Antibody mutations against a bacterial DUF3303 domain-containing protein

The target, a bacterial DUF3303 domain-containing protein: MLFKISYSIKEELIHVTQTQFAGGDEKWYGMKLIGRWHEPSSTGFMVVETDDYQAVMKYCQQWNRTCHLEVTPVGTDADAAATLSETLQP

The starting antibody Fv, numbered sequentially along each chain: VH: EVQLQQSGPGLVKPSQTLSLTCAISGDSITGGFANWNWIRQSPSRGLEWLGRTFPLFEGVNDYAVSVKSRITINPDTSKNQFSLQLNSVTPEDTAVYYCARRLVEVTGTGKTPFFDVWGQGTMVTVSS VL: QAVVTQPASVSGSPGQSITISCTGTSSDDGDLEYVSWYQQHPGKAPKLIIYEVNKRPSGISYRFSGSKSGNTASLTISGLQAEDEANYYCSSSGDVSSFGGGTKVTVL

Folding the sequences together gives this model.
Amino acid sequence: MLFKISYSIKEELIHVTQTQFAGGDEKWYGMKLIGRWHEPSSTGFMVVETDDYQAVMKYCQQWNRTCHLEVTPVGTDADAAATLSETLQP
Amino acid sequence: EVQLQQSGPGLVKPSQTLSLTCAISGDSITGGFANWNWIRQSPSRGLEWLGRTFPLFEGVNDYAVSVKSRITINPDTSKNQFSLQLNSVTPEDTAVYYCARRLVEVTGTGKTPFFDVWGQGTMVTVSS
Amino acid sequence: QAVVTQPASVSGSPGQSITISCTGTSSDDGDLEYVSWYQQHPGKAPKLIIYEVNKRPSGISYRFSGSKSGNTASLTISGLQAEDEANYYCSSSGDVSSFGGGTKVTVL
């Protein structure tokens, strides 16, 4: 499954968070990073792949003291096509 | 081609400050995704990470809990160097001290840091 | 309190293959991220020999290889030579302080 994880760094913790991120010392708990994009205002998002939702929760625990995080399941074009094929059939 | 050259005294008396310098050649201290570390080694403790500095984020340092109250690491970007100060030393601080670059390699699947370049080491003895 | 554990020593004869293990001690289901391996000869600084589990920097012999299965990473030295006698340390990319206790390799 694919999950979008959006982050917003808590304003008073920008330096601590930047230090943690710049170090690159990140635990992934078996998730596969598809891509990560950083936005100019201390926000950003990533897409990860996993079949283990606890891995998503563990990853978020690593950052939730310094960031607000939002997790949203997402689908591909193939997922959308499969869904429409099943639901639009008479 | 990046080299780290250490300097500083090898003998320090108890309660004094241990002070070492690491000079960088072949790259800039502000270059890329890198951070600059001090690591010490003793027979009893093995390799022990002490702390690091992130020169791109001035005033941002990361220190090991065991030495956090006594340690200071300062970058000097104009000299392409960074330093270690460890206050109030005891004989338990006797070790070989290394500086090291932790390079962060960026891939399509994330970031993977590792210590790619080490200084030559400085044997520091804390003794009366 | 090492974050990762290694055997204290491993020995082999010239020409043999030996394997050194590095096991995570984290309570996070033992999820050991990418690992790096360092070789240290007596009186010298550590030297990077493997990064990202199985990649060799330029100048490192193909006799050194790395792998990972679950929470255990392995360094394998094939065609063991006298110059391979050294201490070997592993470290996790997930934790800057995660040096193993080291493994002394003895060539018999």

All structures and outcomes here come from comparing computed predictions, and none is measured.

1. Light-chain V96 hydrogen-bonds through its backbone to target D25. Is the V96F mutant predicted to be a stronger or weaker binder than the starting design? Result: Neither, about on par, so the start remains the running best. F96 only grazes D25, while heavy-chain V104 and K111 gain contact with target G24, and light-chain D28 hydrogen-bonds to target Y29. These gains may offset the lost bond.

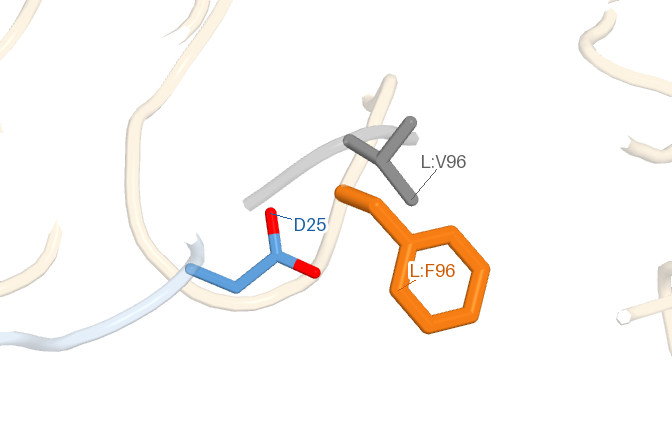
Light-chain V96F near target D25, with the old side chain gray, the new one orange and target residues blue. Each close-up shows one of several predicted models, with close polar atoms joined by dashes; the text follows the consensus of the predictions, so the two can differ.

2. Heavy-chain R52 forms a salt bridge with target D25, and light-chain S93 brushes target G24 to E26. Will R52L with S93N let the modelled binder engage the target more strongly? Result: No, less strongly. No reliable pose emerges. Leucine cannot pair with aspartate's charge, a plausible cause, though S93N may contribute.

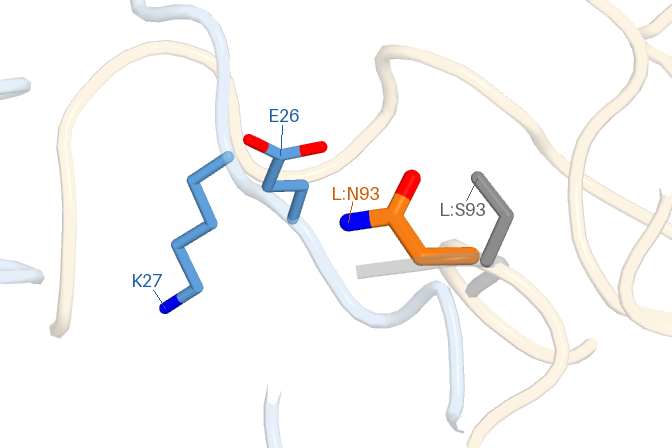
Light-chain S93N, overlaid on the earlier pose, near target E26 and K27.

3. Heavy-chain R102 also forms a salt bridge with target D25, while heavy-chain G108 has no lasting contact. If I introduce R102Q and G108D, does predicted binding go down? Result: Yes, it drops. The antibody's placement becomes uncertain. Removing a positive charge and adding a negative one could each disfavor this acidic stretch of the target.

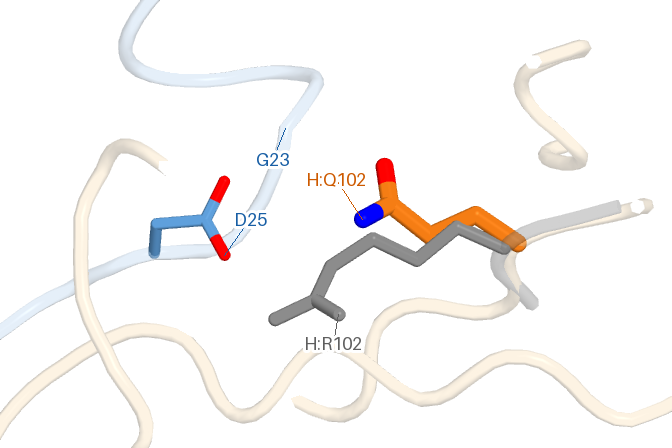
Heavy-chain R102Q, overlaid on the earlier pose, near target G23 and D25.

4. Heavy-chain F54 rests against target helix residues T19, A22 and G23, and light-chain S93 skims the following loop. Is the F54H and S93V mutant predicted to be stronger or weaker than the running best? Result: Weaker. It has no dependable pose. The more polar histidine may suit the helix less well, but its effect cannot be separated from that of S93V.

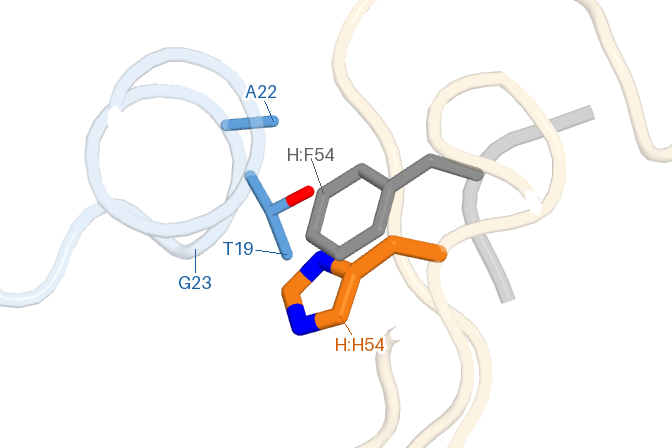
Heavy-chain F54H with target T19, A22 and G23.

5. Heavy-chain R52 and R102 both pair with target D25. Will R52H with R102Y strengthen predicted binding? Result: No, it weakens. The complex cannot be modelled with confidence. Tyrosine is neutral and histidine mostly so, which probably leaves D25 without its charged partners.

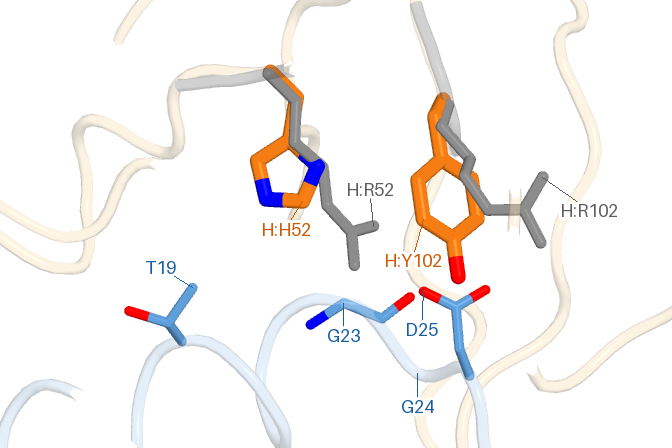
Heavy-chain R52H and R102Y, overlaid on the earlier pose, near target T19, G23, G24 and D25.

6. Heavy-chain R52K changes one partner of target D25 to lysine. If I introduce it alone, does predicted binding go down? Result: Yes, it drops. The pose is again uncertain. Positive charge alone seems insufficient here, and arginine's longer reach and flat, hydrogen-bonding guanidinium group may be needed.

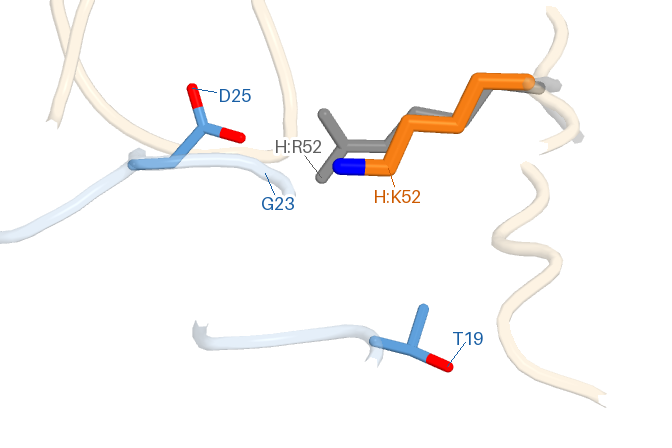
Heavy-chain R52K, overlaid on the earlier pose, near target T19, G23 and D25.

7. Light-chain D31 makes only glancing contact with target Y29. Is the D31Y mutant predicted to be a stronger or weaker binder? Result: Stronger, and it becomes the running best. Y31 lies against target Y29 and G30, and its ring probably covers this loop better than a short, charged side chain. Heavy-chain K111 trades its hydrogen bond to the target F21 backbone for a salt bridge with target E26, and light-chain D28 loses its packing against Y29.

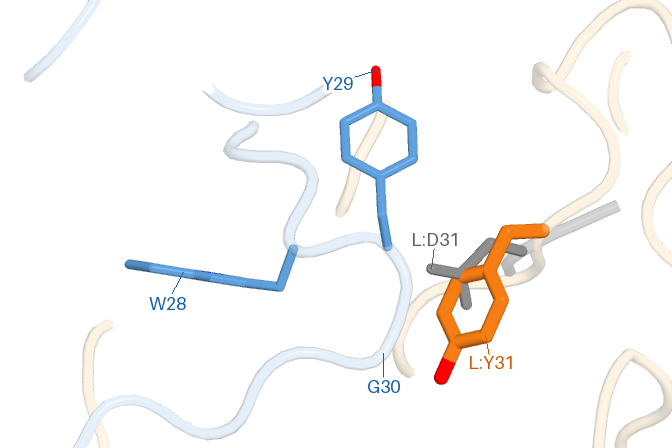
Light-chain D31Y with target W28, Y29 and G30.

8. Heavy-chain F54 covers target T19, A22 and G23, while heavy-chain G110 just reaches target L33. Will F54I with G110T let the modelled binder engage more strongly? Result: No, less strongly. No trustworthy pose explains why. Losing the ring could matter, or threonine could restrict a loop shape that glycine allows.

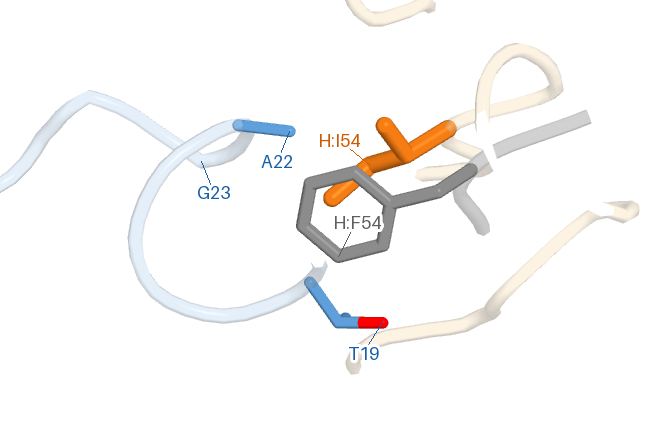
Heavy-chain F54I with target T19, A22 and G23.

9. Heavy-chain F54 sits on the target helix, and light-chain Y31 on target Y29 and G30. If I introduce F54Y and Y31F, does predicted binding go down? Result: Yes, it drops sharply. The antibody finds no convincing placement. The added hydroxyl at position 54 may crowd the helix, the one removed at position 31 may be useful, or both.

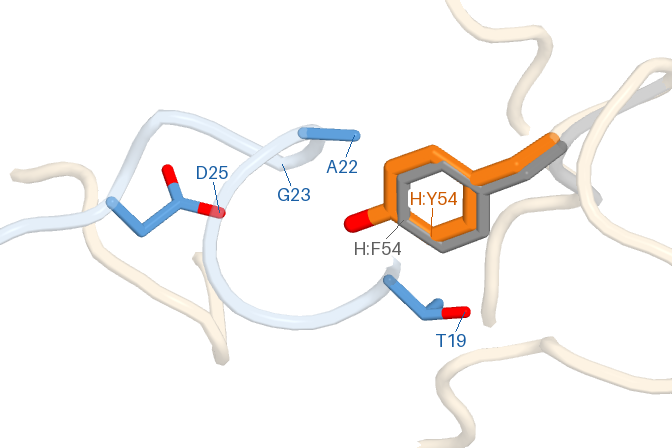
Heavy-chain F54Y, overlaid on the earlier pose, near target T19, A22, G23 and D25.

10. Heavy-chain K111 touches target F21 and pairs with target E26, but lies near the positive target R36. Light-chain D95 grazes target D25. Is the K111L and D95S mutant predicted to be stronger or weaker than the running best? Result: Stronger, and both mutations are carried forward. L111 nestles against target F21 and G24, while S95 still only grazes D25. Heavy-chain F57 gains target T19, and heavy-chain F54 loses target A22. Each mutation removes a charge near a like charge, so either may relieve repulsion.

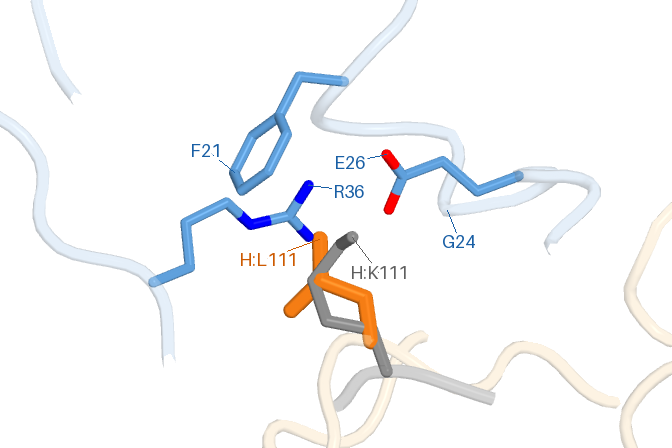
Heavy-chain K111L with target F21, G24, E26 and R36.

11. Heavy-chain F57 lies along target H15, Q18, T19 and A22. Will F57H let the modelled binder engage more strongly? Result: No, about as strongly, and F57 stays. H57 keeps no consistent contact with the target, which suggests that the phenylalanine's packing contributes little.

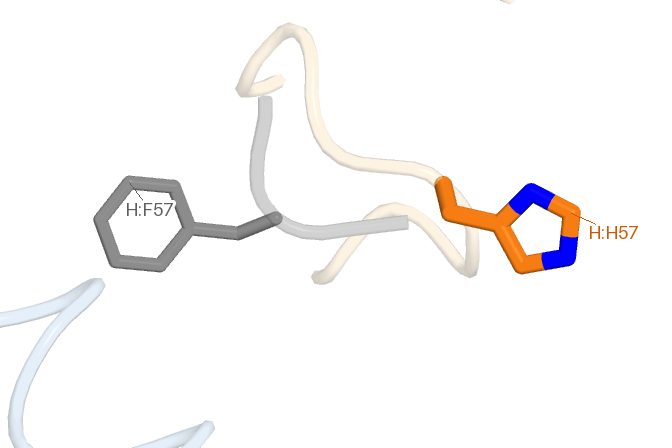
Heavy-chain F57H, with the old binder overlaid on the new pose.

12. Heavy-chain V104 lightly touches target A22, G23 and G24. If I introduce V104N, does predicted binding go down? Result: Yes, by a large margin. N104 hydrogen-bonds to the A22 backbone, but heavy-chain P113 loses its packing against target D25, and light-chain E33 its bond to the target Y29 backbone. The new bond may not repay the cost of burying a polar amide and disturbing other contacts.

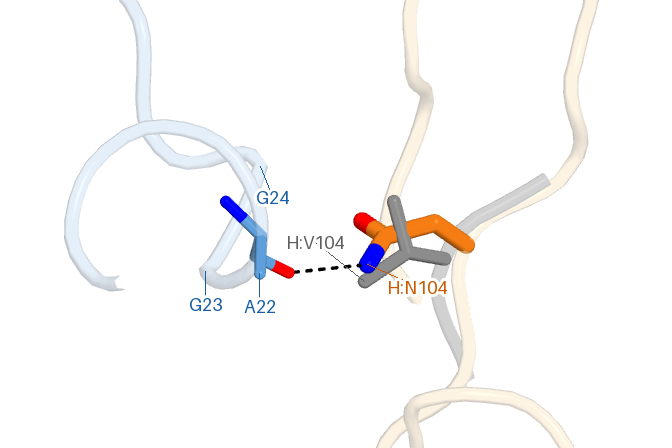
Heavy-chain V104N with target A22, G23 and G24.

13. Heavy-chain R52 pairs with target D25, and heavy-chain F57 lines the target helix. Is the R52N and F57H mutant predicted to be a stronger or weaker binder? Result: Much weaker. No reliable pose remains. Since F57H alone changes little, the loss of arginine's salt bridge is the likelier cause.

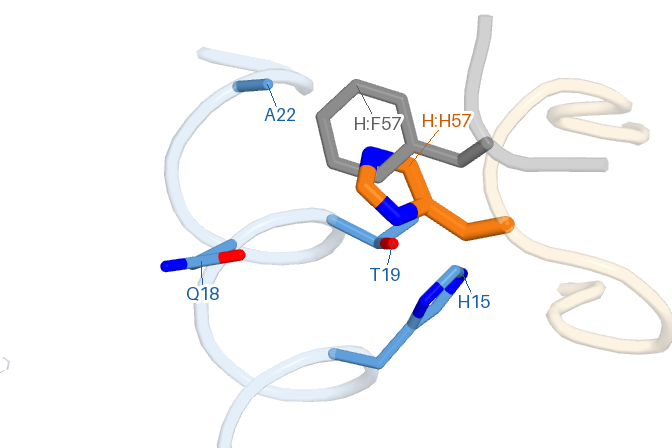
Heavy-chain F57H with target H15, Q18, T19 and A22.

14. Heavy-chain F57 contacts the target helix from H15 to A22, and heavy-chain V104 skims its end. Will F57T with V104H strengthen predicted binding? Result: No, it weakens greatly. T57 hydrogen-bonds to target H15 and T19, while H104 hardly reaches target A22. Heavy-chain F33 loses its packing against A22, and light-chain E33 its bond to the target Y29 backbone. A larger, polar residue at position 104 is again suspect, though F57T may share the blame.

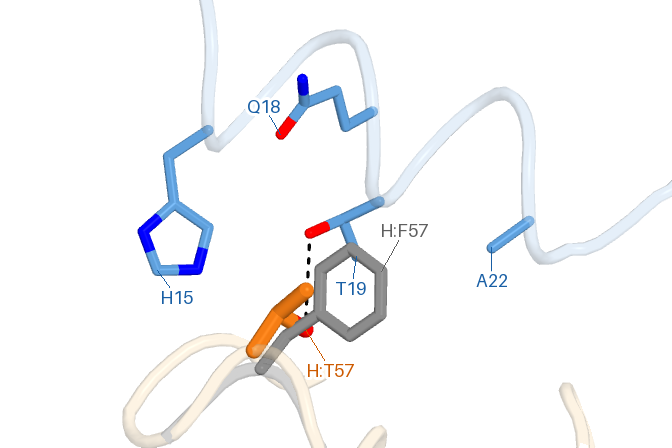
Heavy-chain F57T with target H15, Q18, T19 and A22.

15. Heavy-chain V104 brushes target A22 to G24. Light-chain Y31 rests on target Y29 and G30 and now also hydrogen-bonds to target D52. If I introduce V104L and Y31W, does predicted binding go down? Result: Yes, it drops. L104 presses against A22 and G24, but W31 holds no stable contact. The heavy chain gains contacts at target F21 to G23 and loses others at T19, G24 and D25. Either larger side chain may unsettle the fit.

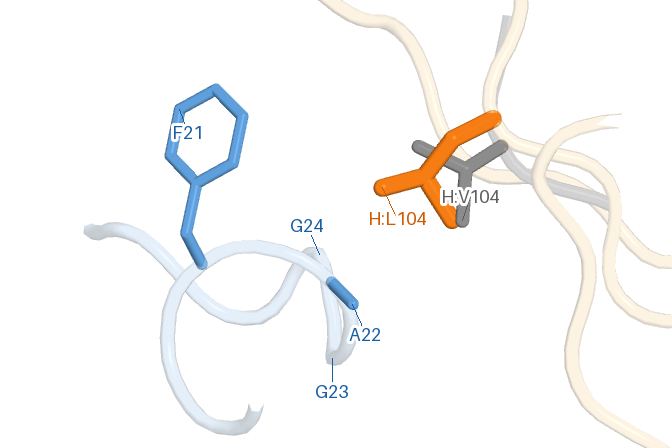
Heavy-chain V104L with target F21, A22, G23 and G24.

16. Heavy-chain F54 contacts target T19 and G23, and light-chain V96 now only grazes target D25. Is the F54I and V96P mutant predicted to be stronger or weaker than the running best? Result: Stronger, and both mutations are kept. I54 retains T19 and G23, and P96 fits against D25. Heavy-chain N35 and L56 gain hydrogen bonds to G23 and T19 respectively, while heavy-chain F57 releases target T19 and A22. Proline may steady its loop, and isoleucine may let its neighbors approach the helix. F54I fares worse alongside G110T in mutant 8, so the surrounding sequence appears to matter, and neither mutation earns the credit alone.

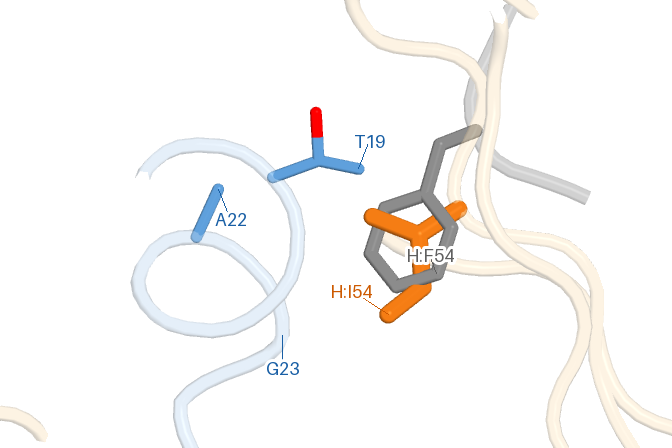
Heavy-chain F54I with target T19, A22 and G23.

17. Heavy-chain P113 lies against target G24 and D25, and light-chain P96 against D25. Will P113K with P96S let the modelled binder engage more strongly? Result: No, far less strongly. Its placement becomes uncertain. Replacing both rigid rings may loosen the loops around D25, and lysine may be unwelcome where arginines already meet that charge.

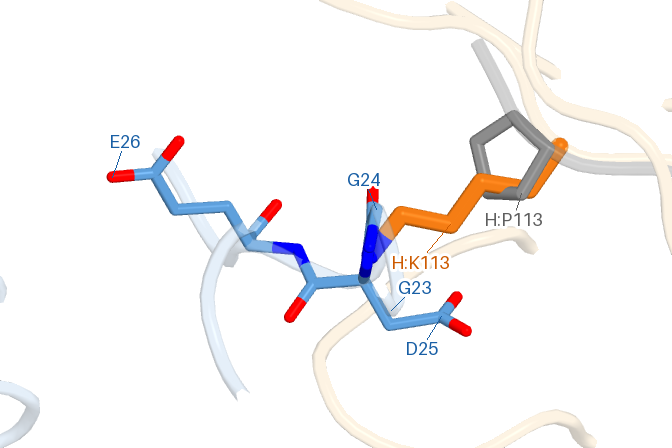
Heavy-chain P113K, overlaid on the earlier pose, near target G23, G24, D25 and E26.

18. Heavy-chain L56 touches target T19 and bonds to it through its own backbone, while heavy-chain L111 covers target F21 and G24. If I introduce L56E and L111K, does predicted binding go down? Result: Yes, it drops steeply. Neither new residue keeps a lasting contact, and the pose shifts. Light-chain D28 gains a salt bridge with target K27, but heavy-chain packing along the helix is rearranged and partly lost. Charged side chains probably suit one or both of these packing sites poorly.

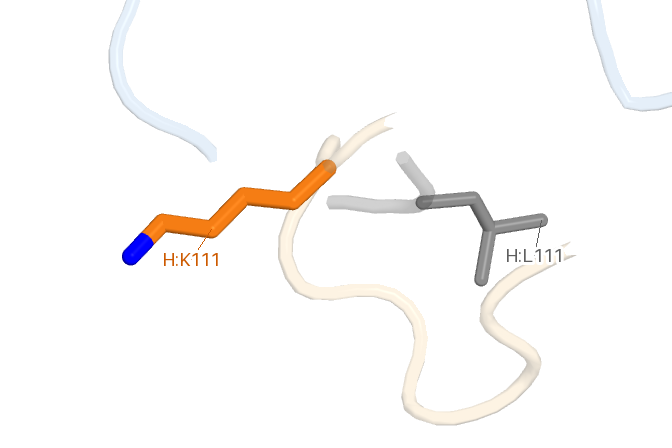
Heavy-chain L111K, with the old binder overlaid on the new pose.

The overall best is mutant 16, which carries heavy-chain F54I and K111L with light-chain D31Y, D95S and V96P. It is predicted to bind far better than the start, and its interface is modelled with confidence.

Its sequence: VH: EVQLQQSGPGLVKPSQTLSLTCAISGDSITGGFANWNWIRQSPSRGLEWLGRTIPLFEGVNDYAVSVKSRITINPDTSKNQFSLQLNSVTPEDTAVYYCARRLVEVTGTGLTPFFDVWGQGTMVTVSS VL: QAVVTQPASVSGSPGQSITISCTGTSSDDGYLEYVSWYQQHPGKAPKLIIYEVNKRPSGISYRFSGSKSGNTASLTISGLQAEDEANYYCSSSGSPSSFGGGTKVTVL

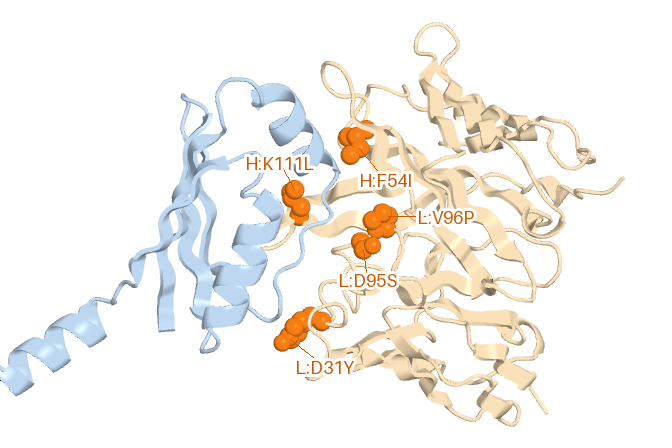
The whole final complex, with the target pale blue, the binder pale orange and side chains that differ from the start as orange spheres.

What does this target want from a binder? The predictions favor surrounding target D25 with arginines at heavy-chain 52 and 102 and prolines at heavy-chain 113 and light-chain 96. The evidence is clearest for heavy-chain R52, where even lysine falls short. Support for the others comes from paired mutations, as it does for a neutral serine at light-chain 95.

Along target T19 to G24, the predictions favor nonpolar side chains: heavy-chain I54, L56, V104 and L111. At target Y29 and G30 they favor tyrosine over aspartate at light-chain 31, and paired mutants with phenylalanine or tryptophan there both lose ground. Heavy-chain 57 is more forgiving and tolerates histidine.

They argue against removing either arginine, replacing the prolines together, putting charges at heavy-chain 56 and 111 together, or placing a polar and perhaps any bulkier residue at heavy-chain 104. A new hydrogen bond or salt bridge does not ensure better predicted binding when the packing around it is lost.